Mutations in a minibinder against an archaeal THUMP domain-containing protein

The site on this archaeal THUMP domain-containing protein posed a problem of mixed chemistry: tryptophan, leucine and phenylalanine side chains lay among several acidic residues. A binder had to cover the nonpolar surface while leaving the carboxylates access to water or polar partners. The starting design, an 80-residue minibinder, approached it with its first two helices and the loop between them.

Target sequence: MTVLLVTCPVGREGDASLELEWALGNAKVKRTKWRGVLIVFTPLEKAEALKRIIEFETSAIFKITPLDVLVKSDRDEIINIGFELAKTKIKEGDSFAVRCRKRGNKIKSSKDIEIELGGKIKEELNAVVNLSNPKWTVVIEILGTKTGIGILMQEEFIKKDIHF

Starting binder sequence: MSLAEVVERMERYKDKYSAARIIRLALRQLFKYYRDYLTEEELRELEEIKREFDYYQRRGVDSDEIYYELREFVERIARK

The predicted pose of the binder on its target:
Amino acid sequence: MTVLLVTCPVGREGDASLELEWALGNAKVKRTKWRGVLIVFTPLEKAEALKRIIEFETSAIFKITPLDVLVKSDRDEIINIGFELAKTKIKEGDSFAVRCRKRGNKIKSSKDIEIELGGKIKEELNAVVNLSNPKWTVVIEILGTKTGIGILMQEEFIKKDIHF
Amino acid sequence: MSLAEVVERMERYKDKYSAARIIRLALRQLFKYYRDYLTEEELRELEEIKREFDYYQRRGVDSDEIYYELREFVERIARK
């Protein structure tokens, strides 16, 4: 099961939902309470899901961020699970950055999570912080009571531009 | 995505999404990926369907007739 966070222009959620469902073939698209933010579930593998969306002509999709897991929006749970995921992918000497974006008020500080998880990864995995061009990005998307976490390479972040 | 898949998607989503959304998305795929597959006559027919759709959209007119016209067109070219 692949989970994607998808952003779209405000008011274009219906168009984005159809584009995602059509491109993926078998997908469940959920609107969140934040306008322009969708969560997508698909049985496709991540690489295949991203390939299908890249190869599909869209007009209502800005960004696609794959997520490895959905967890409760709890500071300690986010840090613990984020670290365990990082352990599976980030090797000694690899560069990384932690990017935490918070929507809603369940979590007090996204910055505190970035600092604490980043420190833990640096010290315990002997990895190197690189905020501008990391090999690995630890993405944390806090969406009210639920949080998505992914350990991604740069090419797994999909942005779609306006096509002429 | 094959033309048969385009037909399948149009049919799958008919009752879930508006005709206008389905038409717009199908046209986008056809013009982007199938232009070179079409004969000159088929391309003219597709362009006419798009012009009619654009006219209906500007007028706020229901697009159900255009949906069936486009689906029939795609079904025809998928069979060749």

All structures were predicted, and effects on binding were computed from those models rather than measured. Each mutant was built on and compared with the working design, meaning the best-ranked binder up to that point. All mutations were in the binder.

1. Leu25Tyr and Lys32Tyr altered helix 2, where Leu25 lay against target Leu18, Glu19, Trp22 and Phe56, and Lys32 against target Glu57. The mutant ranked far worse. No reliable pose emerged, so new contacts could not be assigned. A bulky tyrosine may have crowded position 25, although either mutation could have been responsible.

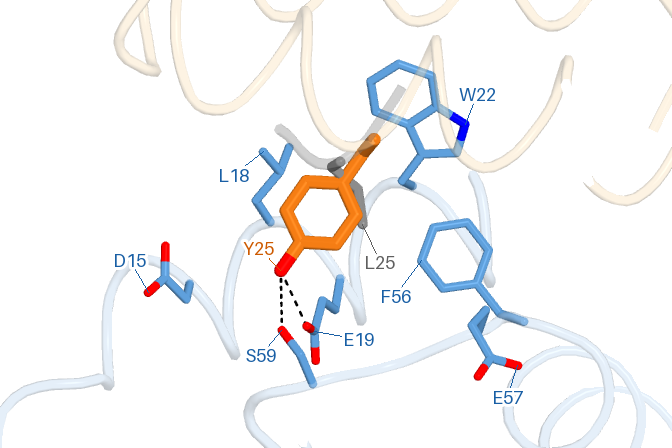
Leu25Tyr near target Leu18, Glu19, Trp22 and Phe56, with the old side chain in gray, the new one in orange and target residues in blue. In every panel, a dashed line is a polar contact in that particular model; some don't hold up in repeat predictions, and the text doesn't count them.

2. Arg9Tyr was paired with Tyr17His. Arg9, in helix 1, touched target Trp22 and hydrogen-bonded to its backbone; Tyr17, in the loop, touched target Ser17, Leu18 and Glu21 and hydrogen-bonded to the glutamate. Predicted affinity decreased. Tyr9 met target Trp22 and Gly25 without the backbone bond, while His17 kept the bond to Glu21 but packed less widely. Either loss might have contributed.

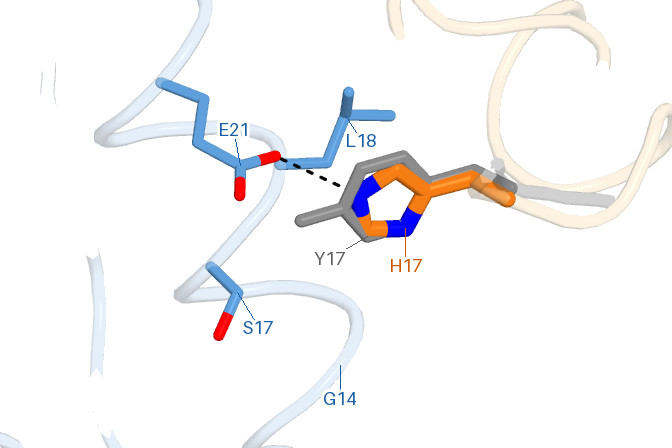
Tyr17His beside target Gly14, Ser17, Leu18 and Glu21.

3. Arg9Glu reversed the charge of a residue that bonded to the backbone of target Trp22 but also lay near the like charge of target Arg52. This mutant came out behind in the prediction. Glu9 still touched Trp22, but could not donate the hydrogen bond and formed no salt bridge with Arg52. The bond apparently mattered more than relief from repulsion.

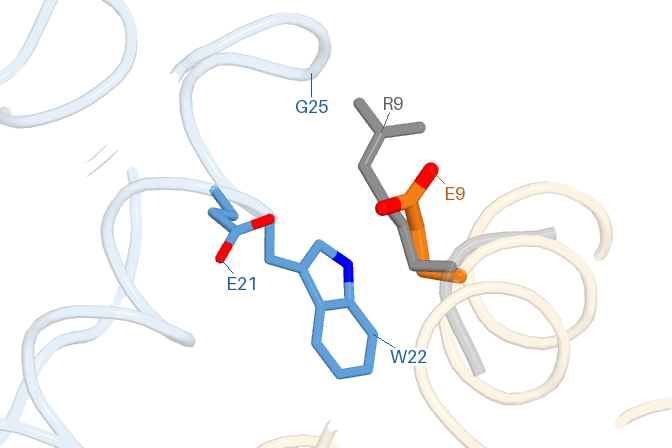
Arg9Glu with target Glu21, Trp22 and Gly25.

4. Arg21Thr shortened a helix 2 residue that rested on target Gly14, Asp15 and Leu18 and formed a salt bridge with Asp15. The mutant was predicted to bind far worse. Thr21 touched Asp15 and Leu18 but offered no charge. Binder Arg24 took up a bridge to Asp15, which seemingly could not replace the combined packing and charge pairing of Arg21.

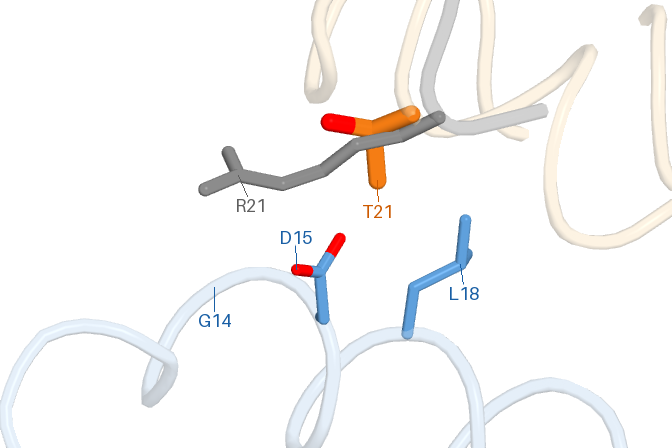
Arg21Thr facing target Gly14, Asp15 and Leu18.

5. Arg12His and Tyr17Lys replaced a helix 1 hydrogen-bond donor to the backbone of target Gly25 and the loop ring that covered target Ser17, Leu18 and Glu21. Predicted affinity fell sharply. The model gave no dependable placement for the binder, so contacts could not explain the result or distinguish the two mutations.

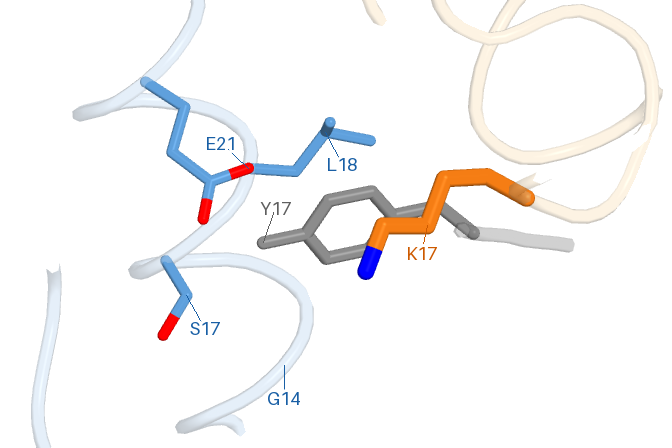
Tyr17Lys near target Gly14, Ser17, Leu18 and Glu21.

6. Met10Lys and Leu25Met changed residues in helices 1 and 2 that both touched target Trp22, with Leu25 also meeting Leu18, Glu19 and Phe56. The pair ranked far worse, and the binding pose was uncertain. Burying a lysine charge in the nonpolar surroundings of the tryptophan would plausibly have been costly, but that mutation was not tested alone.

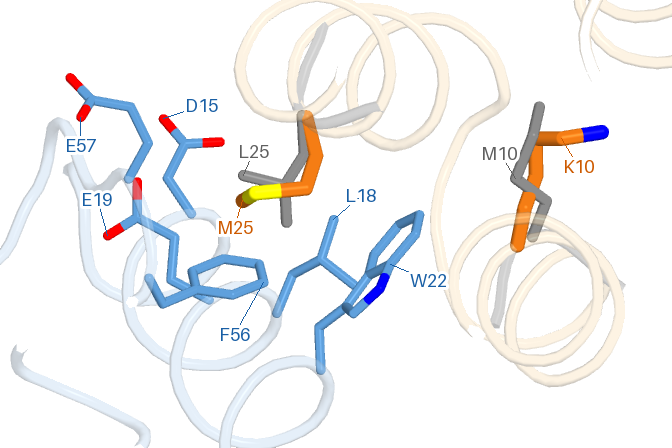
Leu25Met and Met10Lys around target Leu18, Glu19, Trp22 and Phe56.

7. Val6Phe enlarged a helix 1 side chain that only grazed target Trp22. The mutant was predicted to bind better and became the working design. Phe6 packed against the tryptophan, probably because its ring spanned a gap that valine could not. Elsewhere, binder Arg28 gained a salt bridge to target Glu19 and a hydrogen bond to Ser59, and binder Tyr33 met target Phe56.

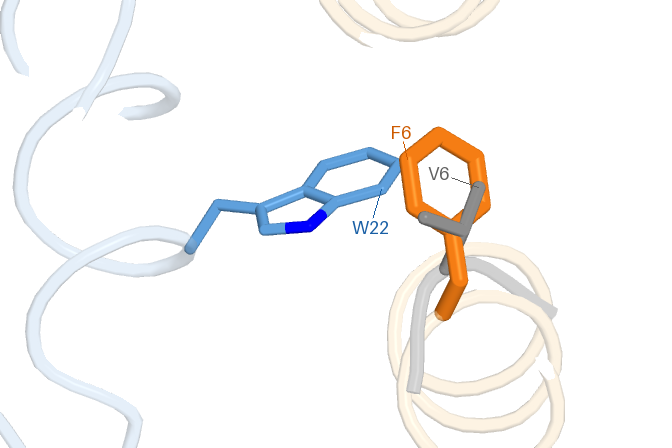
Val6Phe next to target Trp22.

8. Tyr13Lys was combined with Lys32Arg. Tyr13, in helix 1, covered target Leu18, Glu21 and Trp22 and hydrogen-bonded to the Glu21 backbone; Lys32 touched target Glu57. The mutant came out far behind in the prediction. Lys13 and Arg32 formed salt bridges with Glu21 and Glu57, respectively, but position 13 lost both the backbone bond and its contact with Trp22. The new ion pairs may have been poor compensation for uncovering the tryptophan.

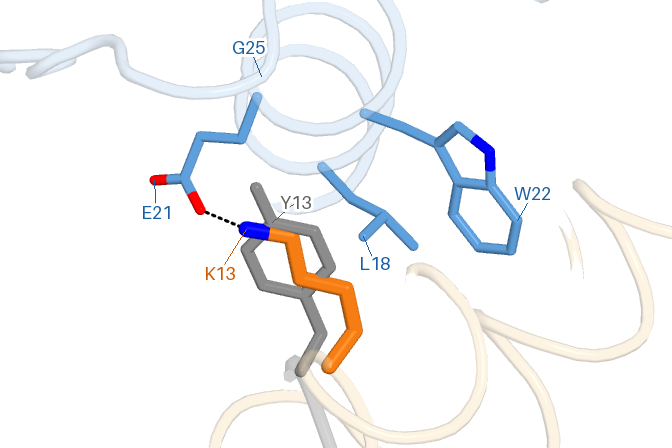
Tyr13Lys with target Leu18, Glu21, Trp22 and Gly25.

9. Tyr13Leu and Lys32Ala placed aliphatic residues at the same positions, replacing the ring over target Leu18, Glu21 and Trp22 and the lysine beside target Glu57. Predicted affinity increased, and both mutations entered the working design. Leu13 gave up the backbone bond but kept the packing, and Ala32 still touched Glu57. Binder Ala26 now reached target Trp22, and binder Tyr17 bonded to the backbone of target Leu18. Smaller side chains may have allowed a closer fit, though neither could be credited individually.

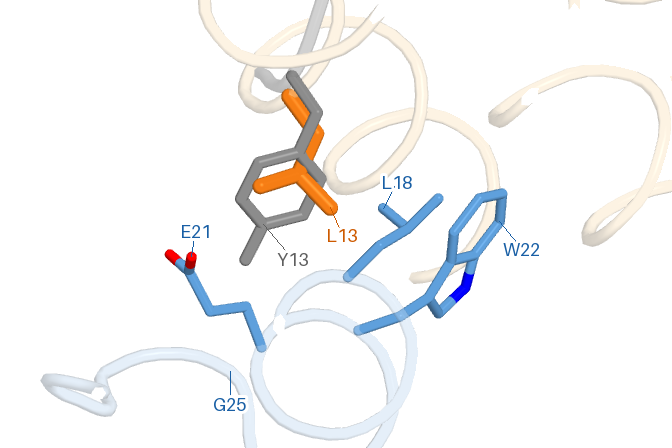
Tyr13Leu with target Leu18, Glu21, Trp22 and Gly25.

10. Arg28His and Gln29Val altered neighbours in helix 2. Both old residues touched target Glu57, and Gln29 also bonded to its backbone and lay on target Phe56. The mutant ranked worse. His28 retained Glu57 and reached target Phe164, but Val29 kept only Phe56. Valine has no side-chain hydrogen-bonding group, and the missing backbone bond was one likely cost.

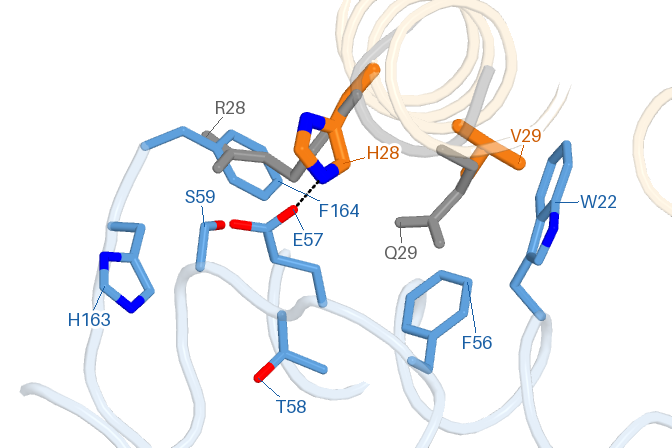
Arg28His and Gln29Val near target Phe56, Glu57 and Phe164.

11. Phe6Leu and Leu25Met exchanged one hydrophobic residue for another at two sites, the first on target Trp22 and the second on target Leu18, Glu19, Trp22 and Phe56. This combination was predicted to bind far worse. Both replacements kept those partners, yet binder Leu13 lost target Leu18 and binder Gln29 lost target Glu57, including the backbone bond. Altered shapes at the centre may have shifted the helices.

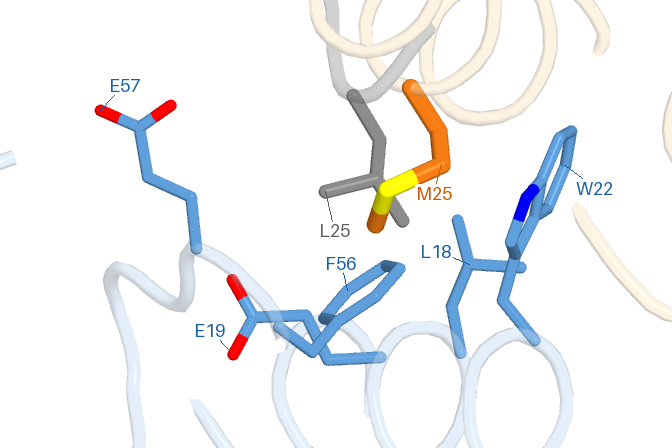
Leu25Met among target Leu18, Glu19, Trp22 and Phe56.

12. Ala26Lys and Gln29Asn changed a small helix 2 residue against target Trp22 and the amide that touched target Phe56 and bonded to the Glu57 backbone. The prediction put the mutant far behind, with no trustworthy pose. A long, charged lysine probably fitted badly where alanine had met the tryptophan, but there were no contacts to confirm this.

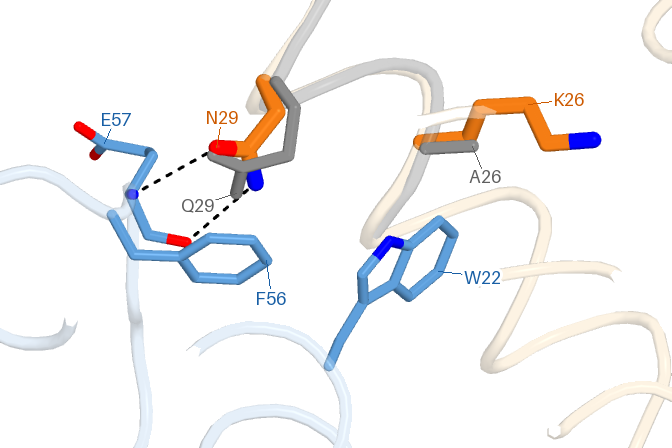
Gln29Asn and Ala26Lys near target Trp22, Phe56 and Glu57.

13. Leu25Ala removed most of the side chain lying against target Leu18, Glu19, Trp22 and Phe56. Predicted affinity was essentially unchanged, and the working design kept leucine. Ala25 touched only Trp22, while binder Arg28 regained a salt bridge to target Glu19, and binder Arg9 and Arg21 added packing on target Gly25 and Asp15, respectively. These gains may have offset the loss; leucine's many contacts did not make it indispensable.

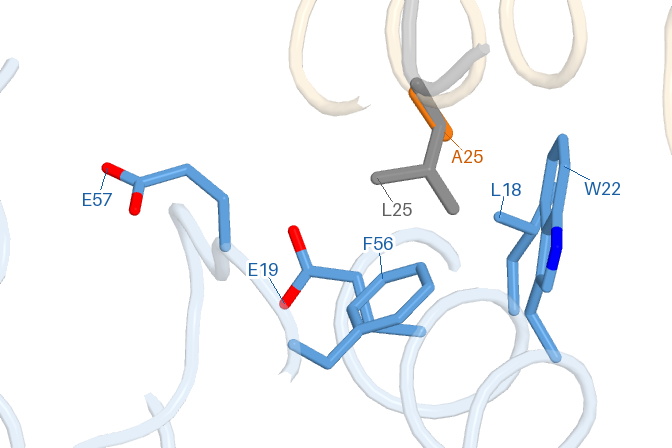
Leu25Ala among target Leu18, Glu19, Trp22 and Phe56.

14. Arg9Tyr, now made alone, replaced the arginine that lay on target Trp22 and bonded to its backbone. The mutant ranked far worse. Tyr9 packed on target Trp22 and Gly25 without that bond, and binder Tyr17 lost its bond to the backbone of target Leu18. As with glutamate, loss of the arginine's hydrogen bond was the likely cause.

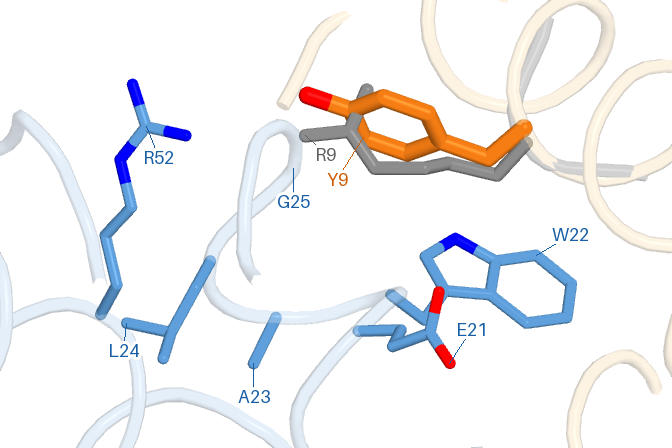
Arg9Tyr near target Trp22, Gly25 and Arg52.

15. Tyr17Lys was paired with Leu25Phe. Tyr17 touched target Ser17, Leu18 and Glu21, hydrogen-bonding to the latter two, and Leu25 met target Leu18, Glu19, Trp22 and Phe56. Predicted affinity decreased greatly. Lys17 formed a salt bridge with Glu21 and a hydrogen bond to Ser17, and Phe25 kept leucine's partners. However, binder Leu13 lost Leu18 and Glu21, and binder Ile22 lost Trp22, suggesting that the added bulk, the missing loop ring or both had disturbed the fit.

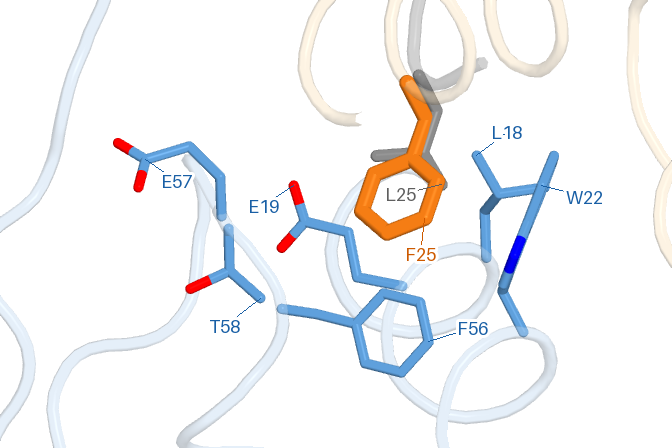
Leu25Phe among target Leu18, Glu19, Trp22 and Phe56.

16. Phe6Val restored the original residue beside target Trp22, while Arg28Tyr replaced an arginine touching target Glu57. The mutant was predicted to bind much worse. Val6 still touched Trp22 and Tyr28 met target Phe56 and Glu57, but binder Leu13, Arg21 and Ile22 each lost packing. Reversing the gain of mutant 7 probably contributed, leaving the effect of Tyr28 unresolved.

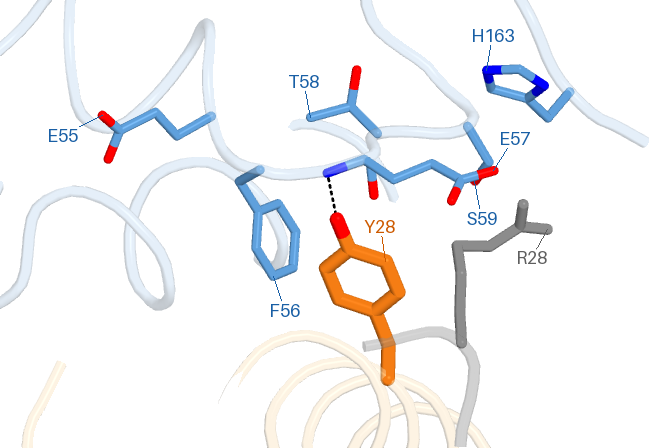
Arg28Tyr near target Phe56, Glu57 and Ser59.

17. Arg9Phe substituted a wholly nonpolar ring for the arginine that touched target Trp22 and bonded to its backbone. In the prediction, this mutant came out far behind. Phe9 rested on target Trp22 and Gly25, much as tyrosine had, and could not hydrogen-bond. Aromatic packing again appeared unable to replace the polar contact.

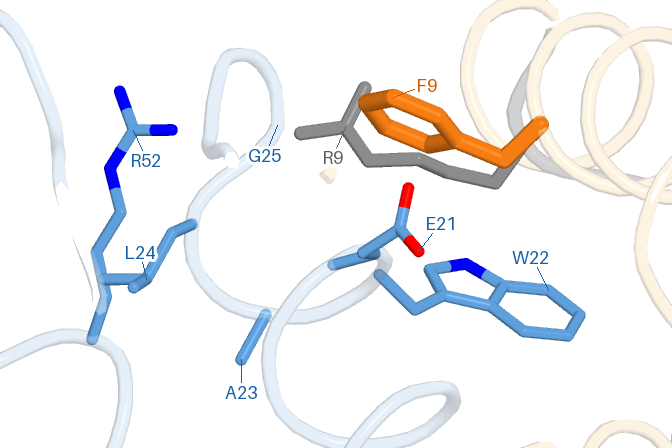
Arg9Phe near target Trp22, Gly25 and Arg52.

18. Arg12Lys and Gln29Asn were conservative mutations of two residues hydrogen-bonded to the target backbone, at Gly25 and Glu57, respectively; Gln29 also packed on target Phe56 and Glu57. The mutant ranked better and became the working design. Lys12 made no persistent target contact, Asn29 preserved glutamine's interactions, and binder Arg9 gained packing on Gly25. The contacts did not clearly explain the gain, but the tolerance of Asn29 here pointed to Lys26 as the difficulty in mutant 12.

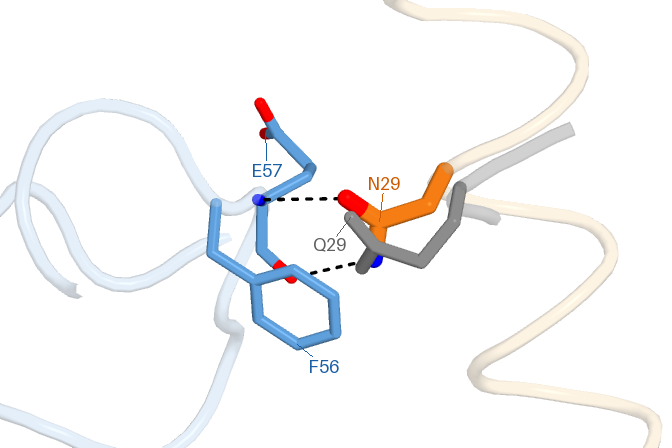
Gln29Asn beside target Phe56 and Glu57.

Mutant 18 was the best design overall, carrying Val6Phe, Arg12Lys, Tyr13Leu, Gln29Asn and Lys32Ala. It was predicted to bind far better than the starting design, and its interface was modelled with confidence.

Final binder sequence: MSLAEFVERMEKLKDKYSAARIIRLALRNLFAYYRDYLTEEELRELEEIKREFDYYQRRGVDSDEIYYELREFVERIARK

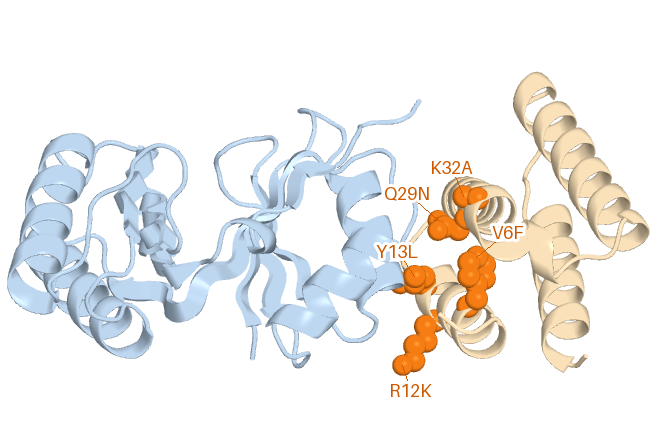
The whole final complex, with the target in pale blue, the binder in pale orange and side chains that differ from the start as orange spheres.

The predictions favored a close nonpolar enclosure of target Trp22, formed by binder Phe6, Met10, Leu13, Ile22, Leu25 and Ala26. An aromatic ring suited position 6, whereas position 25 accepted leucine or the smaller alanine. Every mutant with methionine or an aromatic residue at 25, or lysine at 10, 13 or 26, ranked far worse, although each carried a second mutation.

Around this core, the predictions favored specific polar contacts. The clearest were binder Arg9, bonded to the backbone of target Trp22, and binder Arg21, paired with target Asp15; replacing either alone lowered predicted affinity. With less direct support, they favored tyrosine at binder position 17 against target Leu18 and Glu21, an amide at 29 reaching the backbone of target Glu57, and a small residue at 32. The main thing to avoid, on this computed evidence, was trading backbone bonds at positions 9 and 29, or close packing around Trp22, for extra rings or salt bridges.